# Fitting a minibinder to a Pedobacter ACT domain

The starting design is an 84-residue helical minibinder that lays its first helix across the strands of its target, an ACT domain-containing protein from Pedobacter. The target sequence may represent just one domain of that protein.

Target: MSRYITIISTIIESGSDTGLIALAAAGLQDISEWSIDLEDCDKVIRIVSAKDISNEFCEKLALFGIKASVMQIFDDRYHLM

Starting design: SEEEARRQIYRVLYALGPAPEGEDETKAARGREEVVQAIESQPKSLKDLTPDEILEVLNRSEFAAGMSEEERRRIAEAVAAVLA

Folding the sequences together gives this model.
């Protein structure tokens, strides 16, 4: 079974942005876990998913006006992609 | 830079380490920071560390206490790769 872990950097400008991130994550069926590290200077998001959803997630955030970029993707036993 | 390397190590641990949902994120974050500090304390430049050396740090850590040897090795390899 495929397992992807994606690390995404974000620019968060208000407290309401975390609610929008939650909505973006909820809109993707393949996500089993997600979290955000607000202590990180780049406000990184961790996503665990059954397939590579990195582009789709960033596109959803862009629709909400949240700038994001993929930092790292680990697949099938933590290999860097 | 050394700060960039610290952040990259931490992000690998965040990505691949245990993520206890909502119960003890402060403890989880401290565990990751302690591993970063232990890696930085090695007598080598960070980009010269091997996966085996990083694995030894993980084996001594509370961060990895619940992990299998295979999981620890995978994390060690990922850390070495981002430092290289």
């Amino acid at each position: 079974m495929s397992r992807y872990i994606t690390i995404i950097s974000t620019i968060i400008e208000s407290g309401s942005d975390t609610g929008l991130i939650a909505l973006a994550a909820a809109g993707l069926q393949d996500i089993s876990e997600w979290s955000i590290d607000l202590e990180d200077c780049d406000k990184v998001i961790r996503i665990v998913s059954a397939k590579d959803i990195s582009n789709e997630f960033c596109e959803k955030l862009a629709l909400f006006g949240i700038k994001a970029s993929v930092m790292q993707i680990f697949d099938d036993r933590y290999h860097l992609m | 830079s050394e700060e960039e390397a610290r952040r990259q190590i931490y992000r690998v641990l965040y990505a691949l380490g245990p993520a206890p949902e909502g119960e003890d994120e402060t403890k989880a974050a401290r565990g990751r920071e302690e591993v970063v500090q232990a890696i930085e304390s090695q007598p080598k430049s960070l980009k010269d560390l091997t996966p085996d050396e990083i694995l030894e740090v993980l084996n001594r850590s509370e961060f990895a206490a619940g992990m299998s040897e295979e999981e620890r090795r995978r994390i060690a390899e990922a850390v070495a790769a981002v430092l290289a």

Along helix 1, binder R7, Q8 and R11 meet target C41, Q72 and the acidic pair D40 and D42, respectively. Binder Y14 lies against target D37, V44 and R46, while binder A15 and L16 rest on target F74. Helix 4 reaches target Y78 through R74.

All structures and binding outcomes here come from a prediction model, not from measurement. Each candidate is built from the best design so far and compared with it.

## Helix 4 and the loop after helix 1

Q: Binder A78 only grazes target F74. What does A78→L do?

A: It gives a predicted loss, and the model cannot place the binder with confidence. There may be too little room for leucine here.

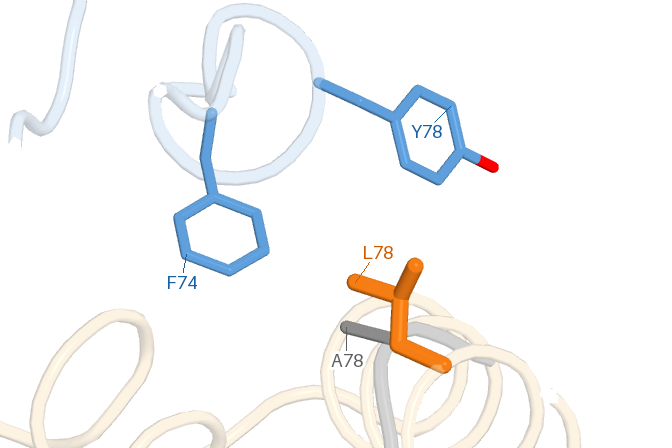
A78→L beside target F74 and Y78, with the old side chain in gray, the new one in orange and target residues in blue. Dashes in these pictures mark polar contacts in a single prediction; a bond that most other predictions lack is treated as absent in the text.

Q: Binder G17 has slight contact with target R46, as does binder A81 with target L80. How does G17→Q/A81→E fare?

A: It scores above the starting design and becomes the best design so far. Q17 hydrogen-bonds to target Y78, and E81 packs against L80. Binder V12, I75 and V82 gain contact with target F74, Y78 and L80, respectively, although Y14 loses a backbone hydrogen bond to R46. Broader coverage of this hydrophobic patch may explain the result, but neither replacement can be credited alone.

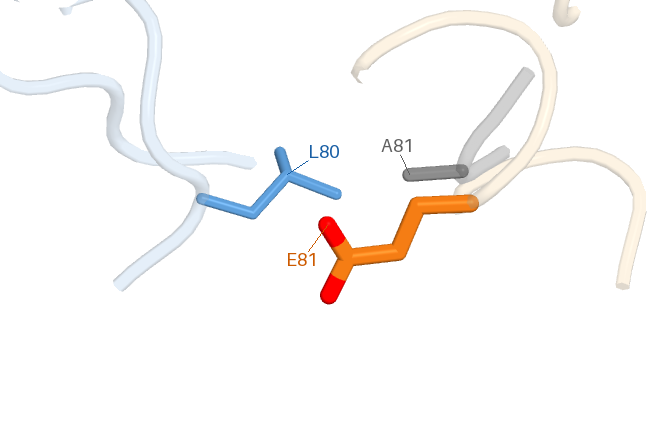
A81→E beside target L80.

## Helices 1 and 4 against the strands and C-terminal loop

Q: Binder Y14 hydrogen-bonds to target S35 and lies against D37, V44 and R46. What happens with Y14→I?

A: The predicted loss is large, and no reliable pose emerges. Short, branched isoleucine probably cannot cover the same surface as the flat ring, and it has no hydroxyl to offer S35.

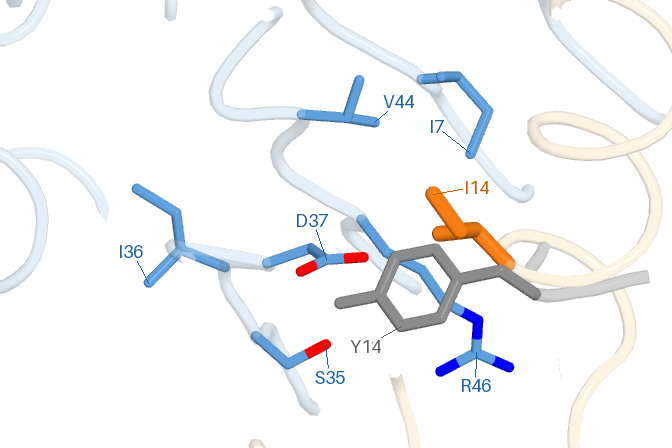
Y14→I among target I7, S35, I36, D37, V44 and R46.

Q: Binder E81 rests on target L80. What comes of E81→F?

A: It scores about level with the best design so far, so E81 stays. F81 also packs against L80, and Y14 regains its backbone bond to target R46, but the contacts recently gained by binder V12, I75 and V82 disappear. Either side chain seems able to serve L80.

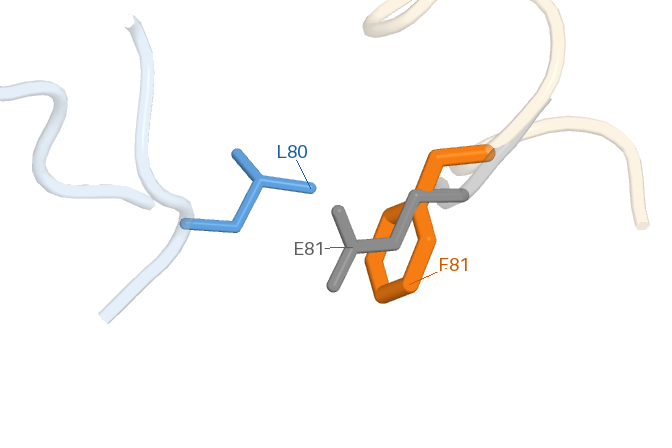
E81→F beside target L80.

Q: Binder L16 packs against target F74 and Y78, which binder A78 just brushes. Binder R74 touches Y78 near the like-charged target R77, and binder E81 meets L80. How does L16→V/R74→A/A78→T/E81→K compare?

A: It is computed to be unfavorable, and its placement is uncertain. Shortening L16 and R74 may take away more packing than relief from charge repulsion repays, though the four effects cannot be separated.

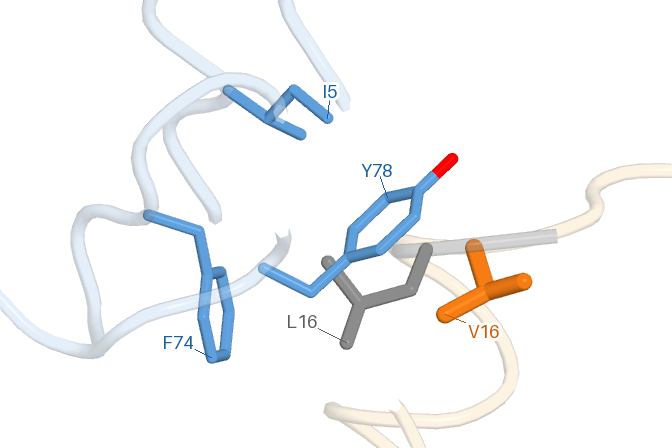
L16→V near target I5, F74 and Y78.

Q: Binder I75 leans on target Y78. What is the effect of I75→D?

A: This candidate is expected to be a weaker binder, with no dependable pose. Aspartate likely pays for shedding water beside the aromatic ring, while offering less nonpolar surface than isoleucine.

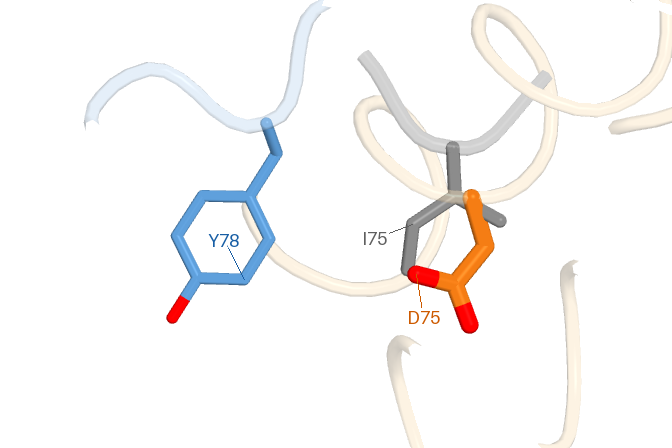
I75→D beside target Y78.

Q: Binder V12 touches target F74, Q17 hydrogen-bonds to target Y78, R74 packs on that same ring, and E81 meets target L80. What about V12→Y/Q17→M/R74→V/E81→S?

A: It scores far below the best design so far and finds no convincing position on the target. Tyrosine may crowd F74, and methionine cannot reproduce glutamine's hydrogen bond, but the two shortened side chains could also contribute.

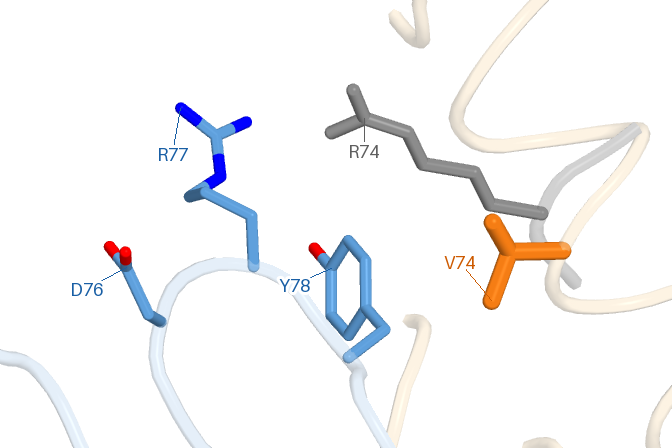
R74→V near target D76, R77 and Y78.

Q: Binder Y14 spans target S35, D37, V44 and R46, binder R74 touches Y78, and binder E81 and V82 share L80. Where does Y14→E/R74→K/E81→D/V82→T land?

A: The result is a large predicted loss, without a trustworthy pose. Removing the Y14 ring is a plausible cause, given the isoleucine result, and glutamate also brings a negative charge toward target D37. The other replacements may add to the cost.

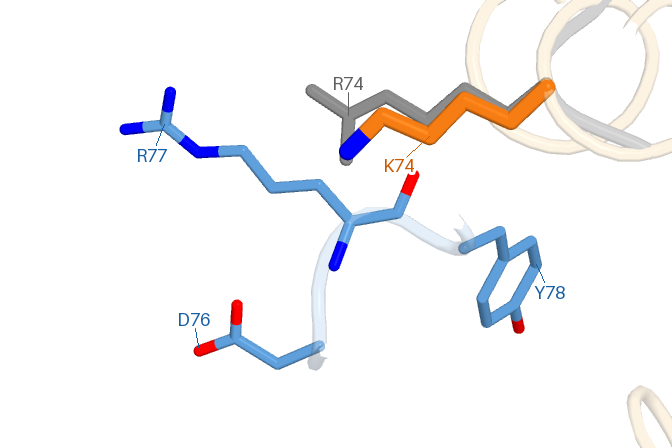
R74→K near target D76, R77 and Y78, with the variant laid onto the earlier design's pose.

## Along helix 1 and its neighbors

Q: Binder R11 forms salt bridges with target D40 and D42 and packs against V44 and M71. Binder Y14 bonds to S35, A15 sits on I7 and F74 with a backbone bond to R46, and Q17 bonds to Y78. What follows from R11→L/Y14→F/A15→H/Q17→H?

A: The combination is computed to be strongly unfavorable, and the model settles on no clear complex. It removes the salt bridges and the Y14 hydroxyl while putting a ring in alanine's place. Any of these could matter.

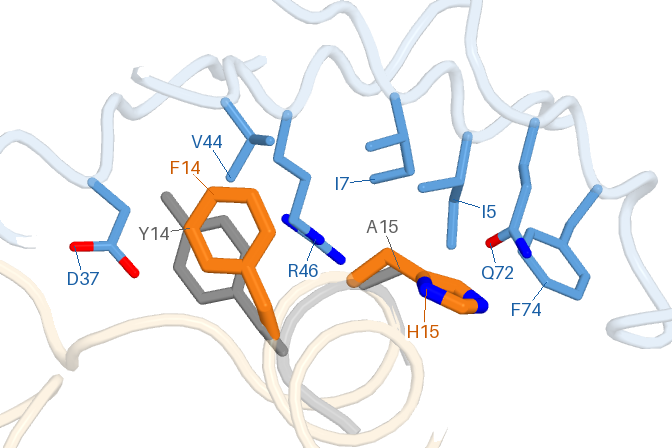
Y14→F and A15→H among target I5, I7, D37, V44, R46, Q72 and F74.

Q: Binder V12 and A15 both touch target F74, and A15 also meets I7 and R46. How does V12→A/A15→L turn out?

A: A much weaker binder is expected, and its pose is unresolved. Both candidates that enlarge A15 fare badly, suggesting a tight fit against the strands, although neither changes it alone.

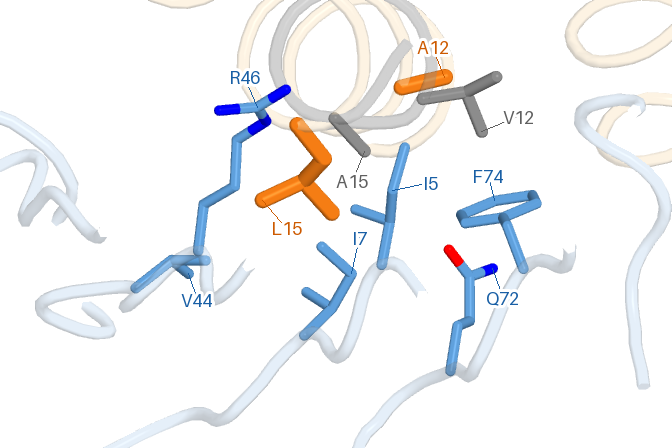
A15→L and V12→A near target I5, I7, V44, R46, Q72 and F74.

Q: Binder L16 contacts target F74 and Y78, and binder R74 also touches Y78. What does L16→D/R74→K bring?

A: It brings a large predicted loss and no reliable placement. Lysine keeps arginine's charge, so the likelier problem is a carboxylate against two aromatic rings, though this is not isolated.

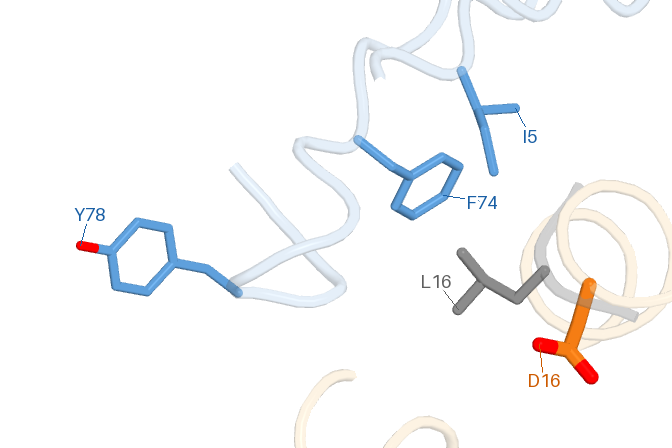
L16→D near target I5, F74 and Y78.

Q: Binder P18, in the loop, rests against target R46. What happens with P18→A?

A: The prediction is essentially unchanged, and proline stays. A18 makes no lasting target contact, and binder V12 and V82 lose their packing. Meanwhile, binder Y14 gains hydrogen bonds involving the backbone with target S35, I36 and R46, which may offset those losses.

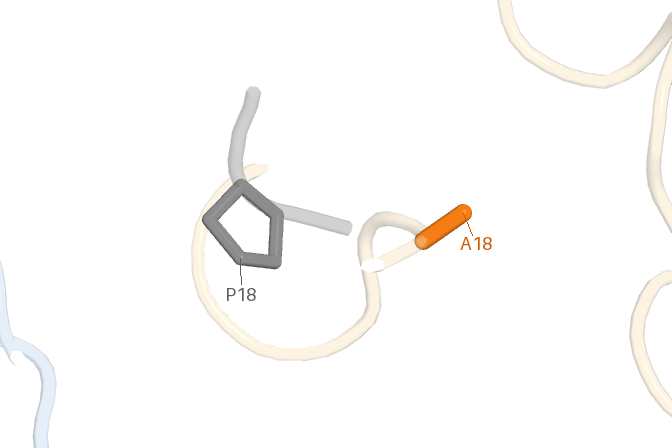
P18→A, with the old binder laid onto the new pose and no target residue close enough to draw.

Q: Binder R7 packs against target C41, while binder E71 touches and hydrogen-bonds to target Y78. How does R7→M/E71→M do?

A: It scores far below the best design so far, with its position on the target in doubt. The methionines remove a positive charge near the acidic loop and a hydrogen-bond partner for Y78. Either loss could be responsible.

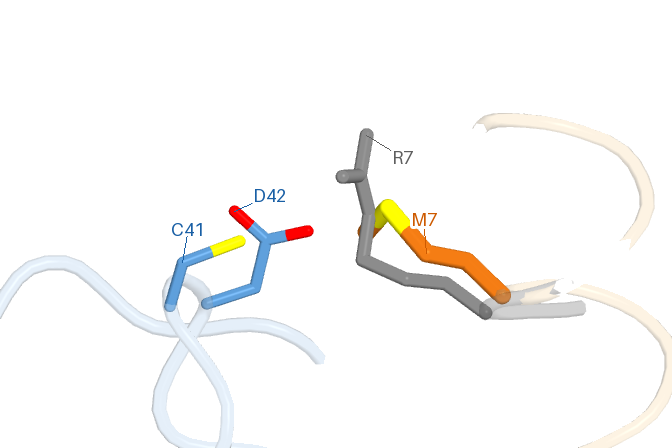
R7→M beside target C41 and D42.

Q: Binder Y14 offers its hydroxyl to target S35 and its ring to D37, V44 and R46. What does Y14→F do by itself?

A: This replacement is computed to be unfavorable, though less so than isoleucine. F14 keeps the packing, adds target I36 and makes a backbone bond to R46. The S35 bond is gone, as is binder V82's contact with target L80. The ring appears to hold the pose, with the hydroxyl adding a useful bond.

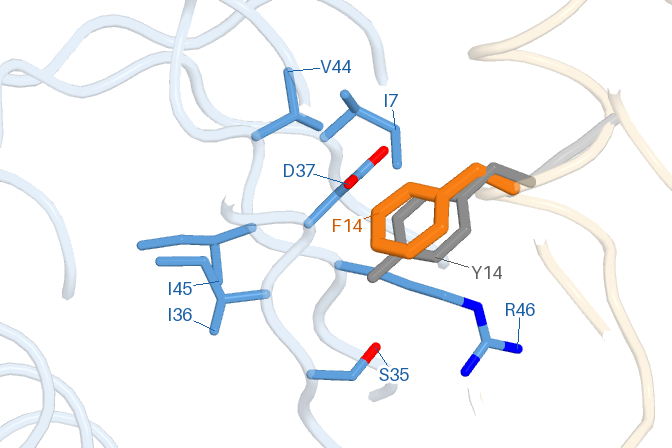
Y14→F among target I7, S35, I36, D37, V44, I45 and R46.

## Helix 2 and the target-facing side of helix 1

Q: Binder E25, in helix 2, has no persistent contact with the target. What is the effect of E25→P?

A: A predicted gain makes this the best design so far. P25 stays clear of the target too, while binder Y14 recovers its backbone bond to target R46. Proline might steady the start of helix 2, but its contacts do not explain the result.

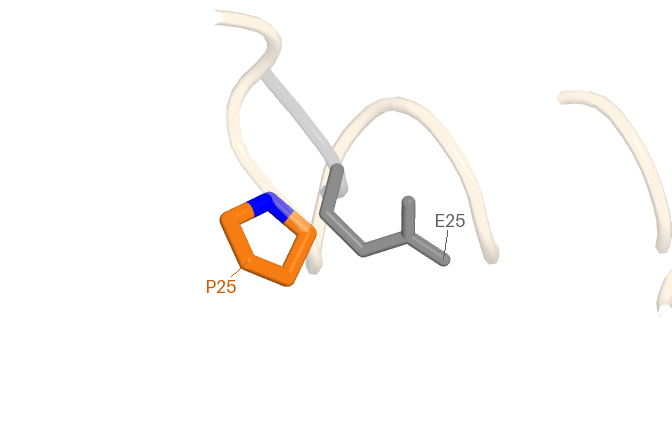
E25→P, with no target residue close enough to draw.

Q: Binder L16 lies against target F74 and Y78, and binder E81 against L80. How does L16→K/E81→D compare?

A: It is expected to be a far weaker binder, and no credible pose appears. Charges of both signs at position 16 have now accompanied large losses, suggesting a preference for a nonpolar side chain, although other replacements came along each time.

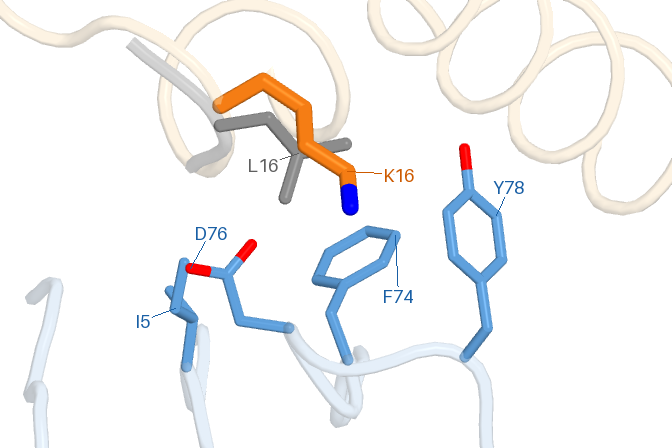
L16→K near target I5, F74, D76 and Y78.

Q: Binder Y10 skims target D37, and R11 pairs with D40 and D42 while touching V44 and M71. Binder V12 rests on target F74, and E71 now only grazes Y78. What comes of Y10→R/R11→H/V12→T/E71→H?

A: The predicted gain is large, and all four replacements are kept. R10 takes over the salt bridges to target D40 and D42, and binder R7 adds one to D42. H11 hydrogen-bonds to D42 and packs against target I7, V44 and M71. T12 keeps the F74 contact and adds hydrogen bonds to Q72, while H71 packs against Y78.

Binder Q8 also gains a backbone bond to target Q72, and P18 packs against R46. Lost are the Y14 backbone bond to R46, L16's contact with F74 and I75's with Y78. The richer polar network probably outweighs these, though no single replacement can claim the gain.

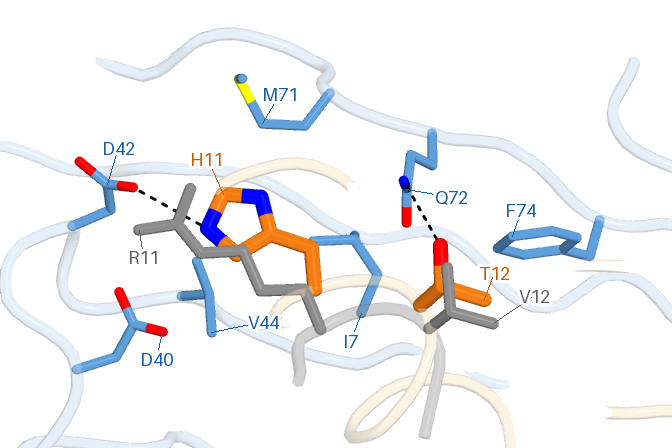
R11→H and V12→T among target I7, D40, D42, V44, M71, Q72 and F74.

## The whole interface

That candidate is the best overall, carrying Y10→R/R11→H/V12→T/G17→Q/E25→P/E71→H/A81→E. It scores far above the start, with a confidently predicted interface.

Final design: SEEEARRQIRHTLYALQPAPEGEDPTKAARGREEVVQAIESQPKSLKDLTPDEILEVLNRSEFAAGMSEEHRRRIAEAVAEVLA

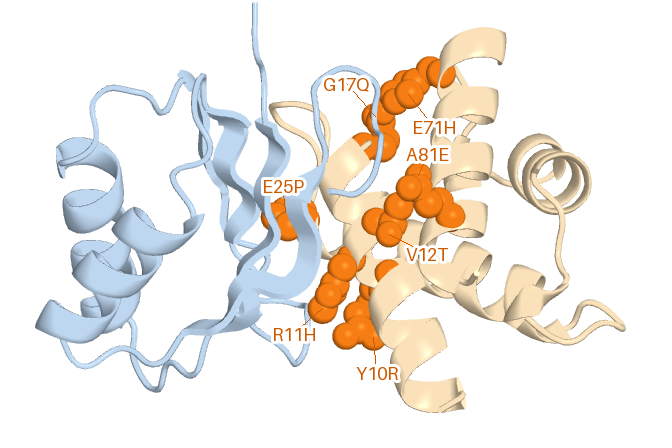
The final complex, with the target in pale blue, the binder in pale orange and side chains that differ from the start as orange spheres.

## What this target wants

The predictions favor an interface carried by helix 1. Binder position 14 wants tyrosine, with its ring across target D37, V44 and R46 and its hydroxyl at S35. Target D40 and D42 suit nearby positive charge, supplied by binder R7 and R10, with H11 combining a hydrogen bond and packing. Binder Q8 and T12 provide polar partners for target Q72. From helix 2, T26 and A29 meet target E39, and R32 pairs with D37.

Around target F74, Y78 and L80, the modelled preference is for close packing: small alanines at binder positions 15 and 78, nonpolar L16, I75 and V82, and H71 and R74 against the Y78 ring. Position 81 accepts glutamate or phenylalanine, and proline is favored at 25.

The predictions argue against removing the ring or hydroxyl at binder position 14, putting aspartate at 75, or placing leucine at 78. On the less direct evidence of combined replacements, they also discourage bulk at 15, charge at 16, and stripping positive charge from beside the target's acidic loop.